A nanobody on a mixed greasy and charged patch of a phage protein

The target is a phage protein from a bacterial source, possibly one domain of a longer chain. The site studied here sets a chemical problem: one helix offers greasy Leu67, Ile68, Ile75 and Ala79 alongside polar Thr71 and charged Lys74 and Arg78, while the neighbouring strands bring Phe43 and Phe56 next to Glu53, Glu54 and Arg55. A binder must cover the greasy patches without leaving the charges unanswered. The structures are models, and every effect on binding is a computed prediction from those models, not a measurement.

Target sequence: MNLDKAKKRIAKQVKKGFHGYPKITLAYYGVTKDCATQVVVQFTMGEGDSSQEERFSCETEIRENELIQTTLLKIIERADANSVIEIEGVGLL

Starting nanobody sequence: EVQLVESGGGVVQPGGSLRLSCVASRISVSSSVMAWYRQTPGNQRDWLATILSRDIISYADSVKGRFTVSRDNAKNTVYLQMNSLRPEDTALYYCRDILNFYWGQGTLVTVSS

Co-folded model of the target and the binder:
């Protein structure tokens, strides 16, 4: 799986919008809004449930990191989530 | 079923070191994404570090420079080397298999004089 294919598959899931639980939420963070160096993945099993978080970091733009993006896709596919939500933009660390 | 067994916890003085081990069964640690978390009473588990590959290892700011994650594929084991330990590092430490969604049972680390 290369970077472009992983990004397209993730985007396809995000485009479907929220349609129930389990839900995965992707949020990107960085020192500036122009470069994401951390991604937080939240898995929520049902409405009102606490979420399980996973975090990944690298020194450069994480949205262009092939291993991290393919790992995100593996999480999405293996979790069998109904919804994948991506928070828009890059939050500040 | 997958099992993750942490070991190496114990009581250590501030400034001391410990090496935690997480031995996996029925999966290969090299085929998954492994992480370390810790938990204090009344709080949720805090992320510490994630190893995706030998070259991609992520650390929380609170432990960066003091903790090091490594992996021994032949022993199917992930390690957490903890140096310069502080009283606030006292916690139950968990190994996590992210891709297979498993937690270990935890190993207790107590940092006190």

Residues are numbered sequentially along each chain, not by an antibody scheme. In the starting nanobody, the second binding loop (CDR2) lies over target Phe56 and the first half of the helix, and the third (CDR3) runs from target Glu54 to the helix's far end. This nanobody is the first template.

The first mutant carries phenylalanine in place of Ile56, isoleucine in place of Arg96 and phenylalanine in place of Ile98. In the template, Ile56 in CDR2 packs against target Leu67. In CDR3, Arg96 forms a salt bridge with target Glu54 and lies against Gln52, while Ile98 touches Glu54, Phe56 and Ile75. The mutant is predicted to destabilize the complex severely, and the template stays. The model finds no trustworthy placement, so new contacts cannot be read. Losing the positive charge opposite Glu54 may contribute, but the three mutations cannot be separated.

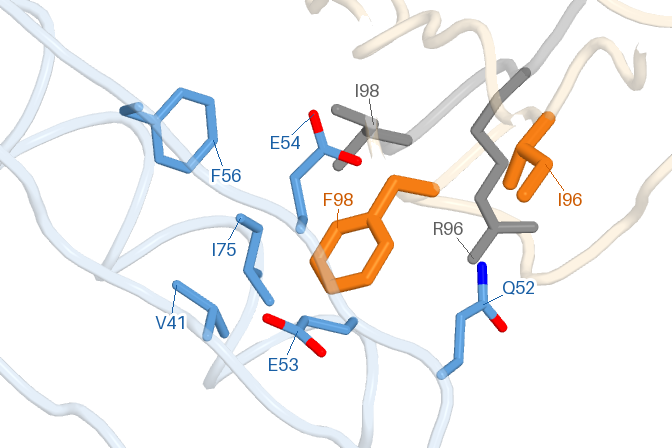
Isoleucine in place of Arg96 and phenylalanine in place of Ile98, near target Gln52, Glu54, Phe56 and Ile75; the old side chains are gray, the new ones orange and the target's residues blue. The close-ups each come from a single predicted structure, whose polar contacts are dashed; a bond that most other predictions lack is treated as absent in the text.

The next mutant changes CDR2 alone: isoleucine in place of Leu52, glycine in place of Ser53 and alanine in place of Ile56. Leu52 reaches target Phe56, Leu67, Ile68 and Thr71; Ser53 only grazes Leu67, and Ile56 packs on it. A predicted loss follows, plain but not extreme, and the template is kept. The interface is not modelled reliably. Alanine offers less greasy surface to Leu67 than isoleucine does, which may be part of the cause.

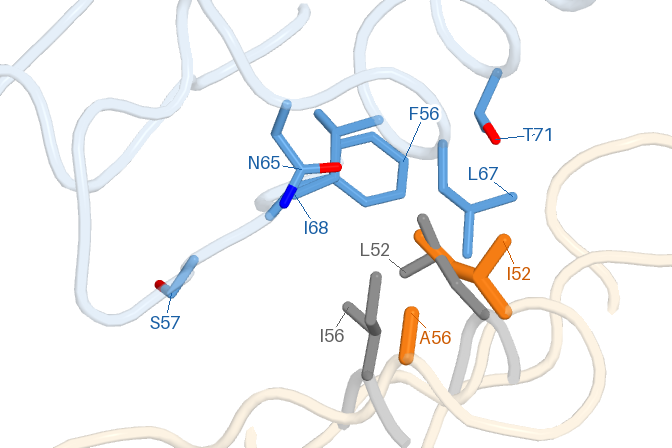
Isoleucine in place of Leu52 and alanine in place of Ile56, near target Phe56, Leu67, Ile68 and Thr71.

A single mutation comes next: valine in place of Thr50, at the start of CDR2. The threonine side chain hydrogen-bonds to the backbone of target Arg55 and also packs on Phe56. This mutant ranks far lower in the predictions, so the template is unchanged. No dependable pose emerges for Val50. Valine is close to threonine in size but has no hydroxyl, so the lost hydrogen bond is the likeliest reason.

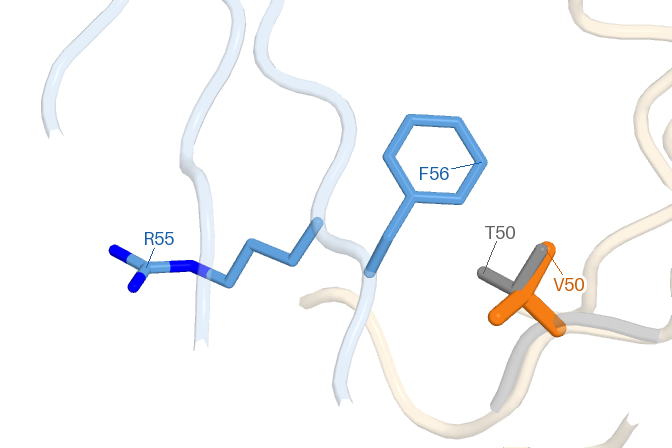
Valine in place of Thr50, laid onto the earlier design's pose, near target Arg55 and Phe56.

Another mutant combines alanine in place of Val33 in CDR1 with two CDR3 mutations, glutamate in place of Leu99 and tryptophan in place of Phe101. Val33 makes only slight contact with target Phe56 and Thr71. Leu99 packs on Lys74 and Arg78, and Phe101 on Arg78 and Ala79. The mutant is predicted to stabilize the complex, and it becomes the template. Glu99 now forms a salt bridge with Lys74 and a hydrogen bond to Thr71, while its backbone hydrogen-bonds to Arg78. Trp101 covers Phe43, Ile75, Arg78 and Ala79 and hydrogen-bonds to the backbone of Ile75. Elsewhere, the nanobody's Gln44 gains a hydrogen bond to target Ser50, and Asn100 one to Arg78. An acid facing a lysine and a larger aromatic ring over a greasy patch both make chemical sense, though the gain belongs to the set.

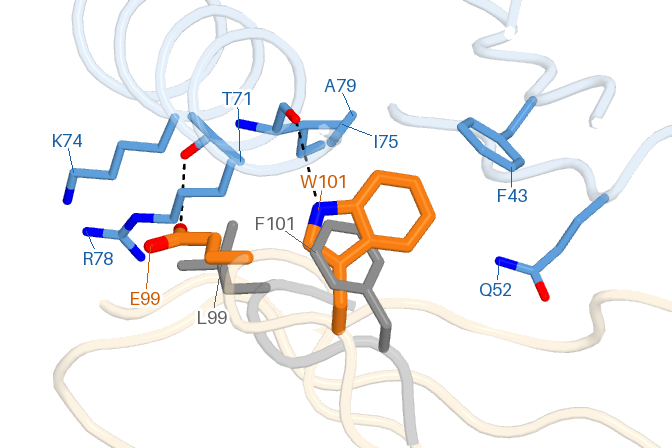
Glutamate in place of Leu99 and tryptophan in place of Phe101, near target Phe43, Thr71, Lys74, Ile75 and Arg78.

Back in CDR2, isoleucine replaces Leu52 and valine replaces Ile56. In this template Leu52 packs on target Phe56, Leu67 and Ile68, and Ile56 on Leu67. The prediction is a large loss, and the template stands. Yet the modelled contacts shift only a little: Ile52 keeps Phe56 and Leu67 but gives up Ile68, which Val56 picks up. These contacts do not explain the size of the loss.

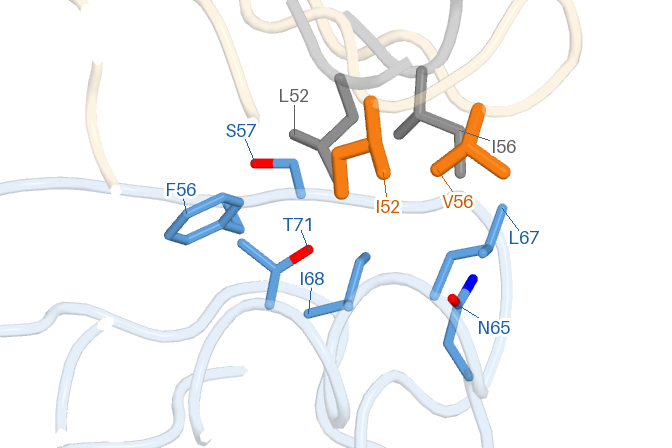
Isoleucine in place of Leu52 and valine in place of Ile56, near target Phe56, Leu67 and Ile68.

Glycine in place of Ser58, at the far end of CDR2, is tested alone. The serine packs on target Phe56, and its side chain hydrogen-bonds to the backbone of Ser57. Removing it is predicted to destabilize the complex strongly, and the template is retained. The mutant's pose is too uncertain to interpret. Glycine has no side chain with which to make that hydrogen bond, which probably accounts for at least part of the loss.

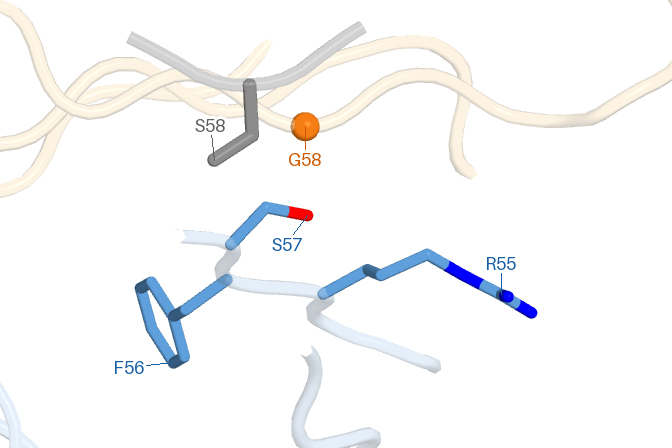
Glycine in place of Ser58, near target Phe56 and Ser57.

The following mutant has arginine in place of Ser53, alanine in place of Glu99 and tyrosine in place of Trp101. Ser53 merely brushes target Leu67, whereas Glu99 engages Thr71, Lys74 and Arg78, and Trp101 spans Phe43, Ile75, Arg78 and Ala79. It ranks far lower by prediction and is not carried forward. The model gives no firm interface. Alanine cannot pair with Lys74 as glutamate does, but the share of each mutation is unknown.

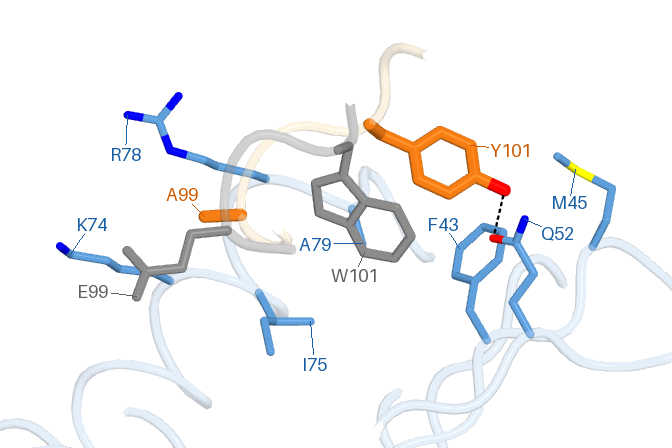
Alanine in place of Glu99 and tyrosine in place of Trp101, near target Phe43, Lys74, Ile75 and Arg78.

Serine in place of Ile98 is a lone mutation in the middle of CDR3. The isoleucine packs on target Glu54, Phe56 and Ile75, a mixed setting of one charge and two greasy side chains. The predicted gain is large, and this mutant becomes the template. Ser98 hydrogen-bonds to Glu54 and no longer packs on Phe56 or Ile75. The nanobody's Trp47 now packs on Glu54, and Thr50 both packs on it and hydrogen-bonds to it. A small polar side chain probably suits the acid better than a greasy one.

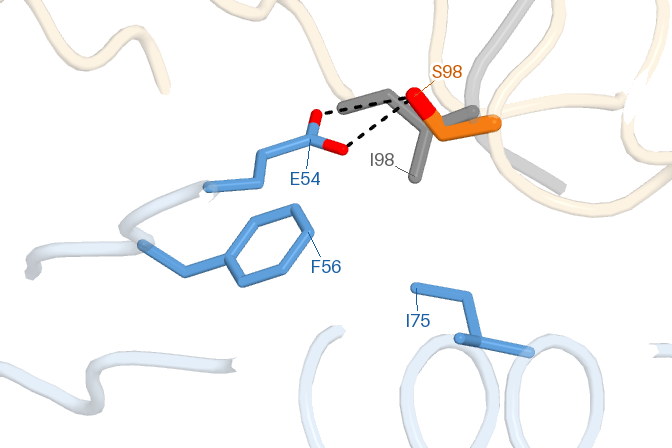
Serine in place of Ile98, near target Glu54, Phe56 and Ile75.

Two neighbours in CDR3 then change together: lysine in place of Ser98 and tyrosine in place of Asn100. Ser98 hydrogen-bonds to target Glu54, and Asn100 to Arg78. A severe predicted loss leaves the template as it was. No pose can be trusted. Lysine's charge should attract Glu54, so charge alone does not explain the result; added bulk at either position may matter.

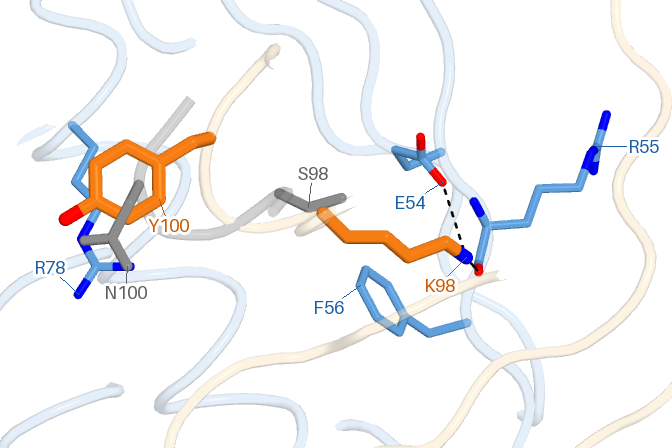
Lysine in place of Ser98 and tyrosine in place of Asn100, near target Glu54, Phe56 and Arg78.

Aspartate in place of Trp101 tests that CDR3 position alone. The tryptophan packs on target Phe43, Ile75, Arg78 and Ala79 and hydrogen-bonds to the backbone of Ile75. The mutant ranks lower in the predictions, a clear loss, and the template holds. Asp101 makes no lasting contact with the target, and the nanobody's Leu52 also loses Ile68 and Thr71. A small charged side chain cannot replace the greasy surface of an indole, the likely reason for the loss.

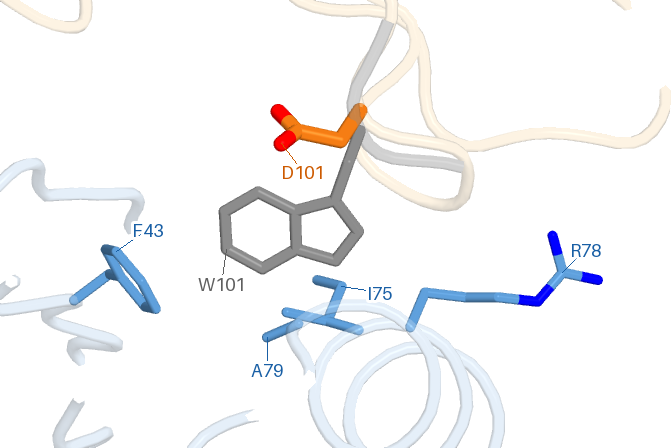
Aspartate in place of Trp101, near target Phe43, Ile75, Arg78 and Ala79.

In CDR2, glycine now replaces Ser53 and tryptophan replaces Ile56. Ser53 grazes target Leu67, while Ile56 packs on Leu67 and Ile68. The pair is predicted to destabilize the complex greatly, so the template remains. Trp56 in fact touches more, adding Ser57 and Cys58, and Glu99 gains a salt bridge with Arg78. Tyr37 now packs on Glu54, but Trp47 and Thr50 lose their contacts with that residue. The bulky ring may disturb this neighbouring network.

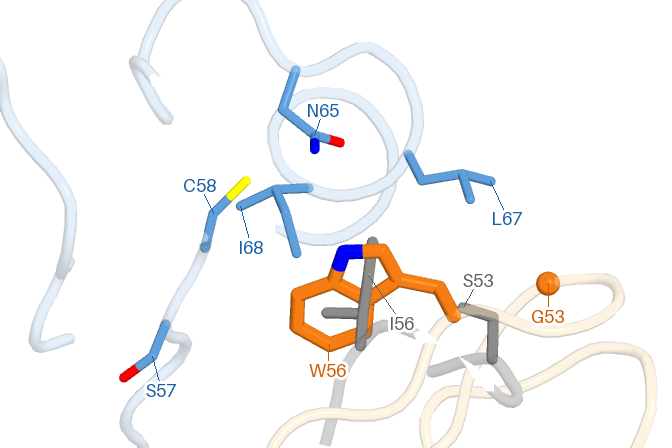
Tryptophan in place of Ile56 and glycine in place of Ser53, near target Ser57, Cys58, Leu67 and Ile68.

Asparagine in place of Ser98 and isoleucine in place of Trp101 make up another CDR3 mutant. The serine hydrogen-bonds to target Glu54; the tryptophan covers Phe43, Ile75, Arg78 and Ala79. Again the predicted loss is large, and the template does not change. The modelled interface is unreliable. Isoleucine is greasy but smaller than tryptophan and cannot make its side-chain hydrogen bond, a plausible part of the cause.

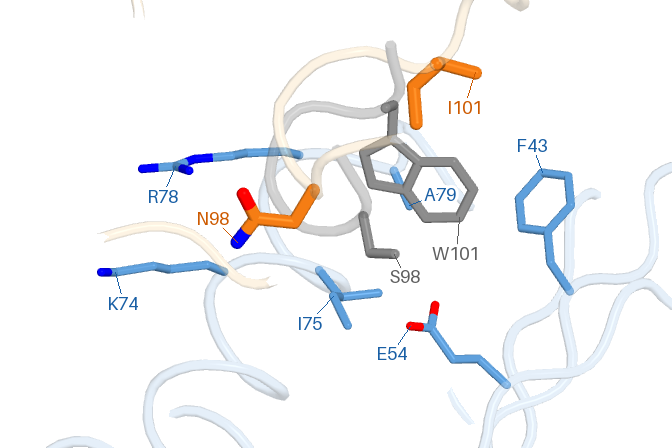
Asparagine in place of Ser98 and isoleucine in place of Trp101, laid onto the earlier design's pose, near target Phe43, Glu54, Ile75 and Arg78.

A triple mutant has arginine in place of Ser53, aspartate in place of Ser58 and tyrosine in place of Ser98. Ser53 scarcely meets target Leu67, Ser58 packs on Phe56 and hydrogen-bonds to the backbone of Ser57, and Ser98 hydrogen-bonds to Glu54. It is predicted to bind far worse, and the template survives. Its contacts cannot be assigned with confidence. Tyrosine is much larger than serine, but no single mutation can be blamed.

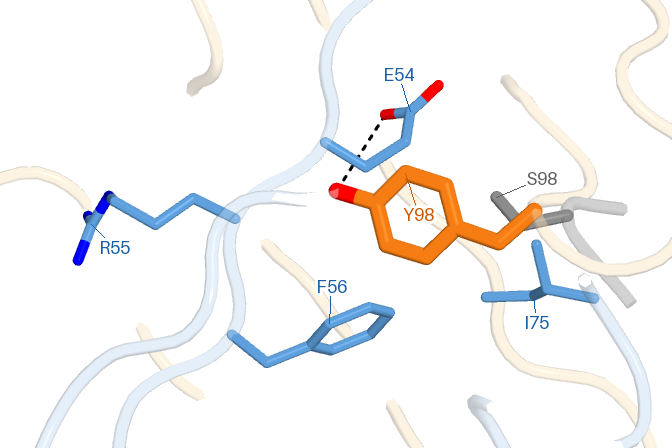
Tyrosine in place of Ser98, near target Glu54, Phe56 and Ile75.

Proline in place of Arg54 in CDR2 is paired with glutamine in place of Glu99 in CDR3. Arg54 has no steady contact with the target. Glu99 hydrogen-bonds to Thr71, packs on Thr71 and Lys74, and forms a salt bridge with Lys74. The mutant ranks higher in the predictions and becomes the template. Pro54 still touches nothing steadily; Gln99 keeps the hydrogen bond and the packing but not the salt bridge, and Ala33 now packs on Phe56. The contacts do not show clearly why this helps, or which mutation is responsible.

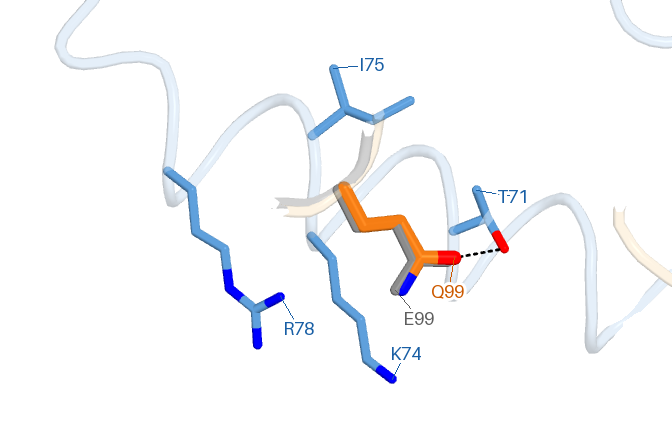
Glutamine in place of Glu99, near target Thr71, Lys74, Ile75 and Arg78.

Next come tyrosine in place of Thr50 and glutamate in place of Trp101. Thr50 hydrogen-bonds to target Glu54 and packs on Glu54 and Phe56; Trp101 holds its patch around Phe43 and Ile75. The complex is predicted to be strongly destabilized, and the template persists. The pose is not dependable. Glutamate lacks the aromatic surface of tryptophan, which may explain part of the loss.

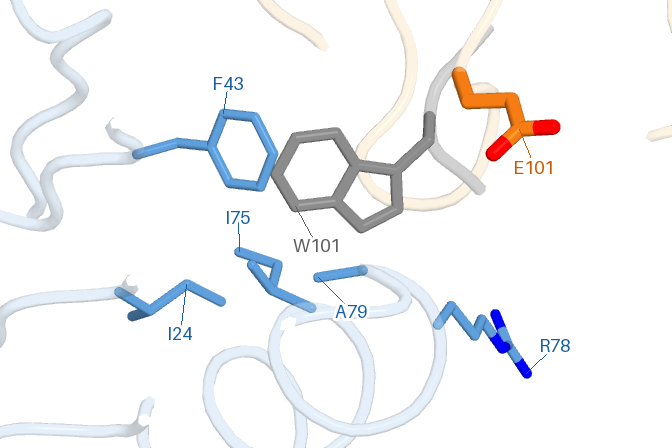
Glutamate in place of Trp101, laid onto the earlier design's pose, near target Phe43, Ile75, Arg78 and Ala79.

Valine in place of Thr50 returns, now alone in the improved template, where the threonine bonds to target Glu54 as well as packing on Phe56. The predicted loss is plain, and the template stays. Val50 still packs on Phe56 but loses every contact with Glu54. The missing hydroxyl is again the likely reason.

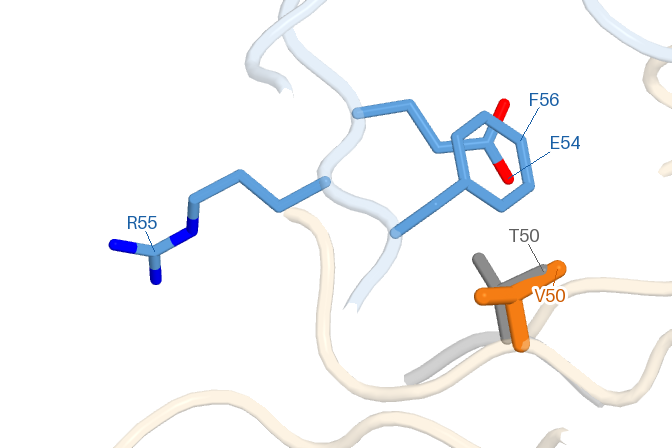
Valine in place of Thr50, near target Glu54, Arg55 and Phe56.

Glutamine in place of Leu52 puts a polar side chain in the greasy part of CDR2, where the leucine packs on target Leu67, Ile68 and Thr71. The mutant is predicted to fall far below the template, which is kept. Gln52 gains a hydrogen bond to Thr71 and touches Phe56 and Leu67, but Ile68 is lost. Around it, Tyr37 gains a hydrogen bond to Glu54 but leaves the target's Gln52, Gln44 loses its bond to the backbone of Ser51, and Thr50 no longer packs on Glu54. A polar amide probably suits this greasy surface poorly.

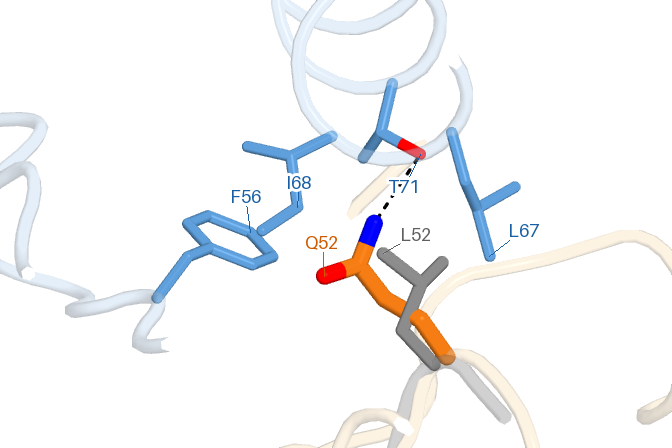
Glutamine in place of Leu52, near target Phe56, Leu67, Ile68 and Thr71.

The best design is therefore the template that carries Pro54 and Gln99. It differs from the starting nanobody by Ala33, Pro54, Ser98, Gln99 and Trp101, and it is predicted to bind far better.

Final nanobody sequence: EVQLVESGGGVVQPGGSLRLSCVASRISVSSSAMAWYRQTPGNQRDWLATILSPDIISYADSVKGRFTVSRDNAKNTVYLQMNSLRPEDTALYYCRDSQNWYWGQGTLVTVSS

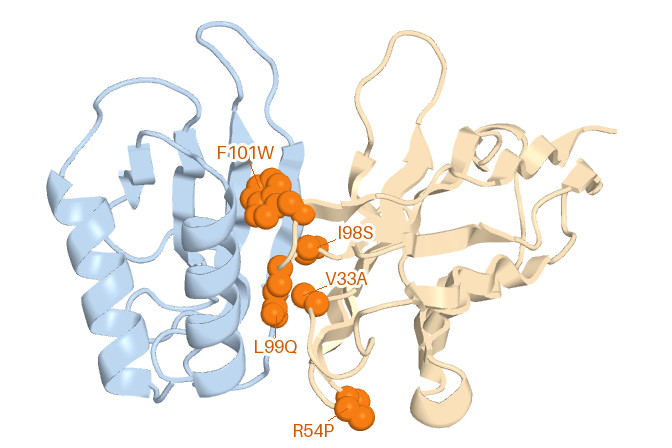
The whole final complex, with the target pale blue, the binder pale orange and the side chains that differ from the start shown as orange spheres.

For this target, the predictions favor a binder that matches each patch in kind. Beside Glu54, they favor a small hydroxyl side chain at position 98 and threonine at 50; valine at 50 loses in both templates. Ser58 should keep its side chain for the backbone of Ser57. Arg96 pairs with Glu54, though its replacement was tried only alongside others. Over Leu67 and Ile68, position 52 wants leucine rather than glutamine; isoleucine there, and every substitute for Ile56, fared badly only in combinations. At the helix's far end, position 101 favors a broad aromatic, and tryptophan serves best so far; aspartate alone costs binding, while the other replacements came with companions. Position 99 accepts a polar side chain that reaches Thr71, with glutamine in the best design. What to avoid is greasy bulk against Glu54, polar groups over the leucine and isoleucine patch, and small or charged side chains where the tryptophan lies.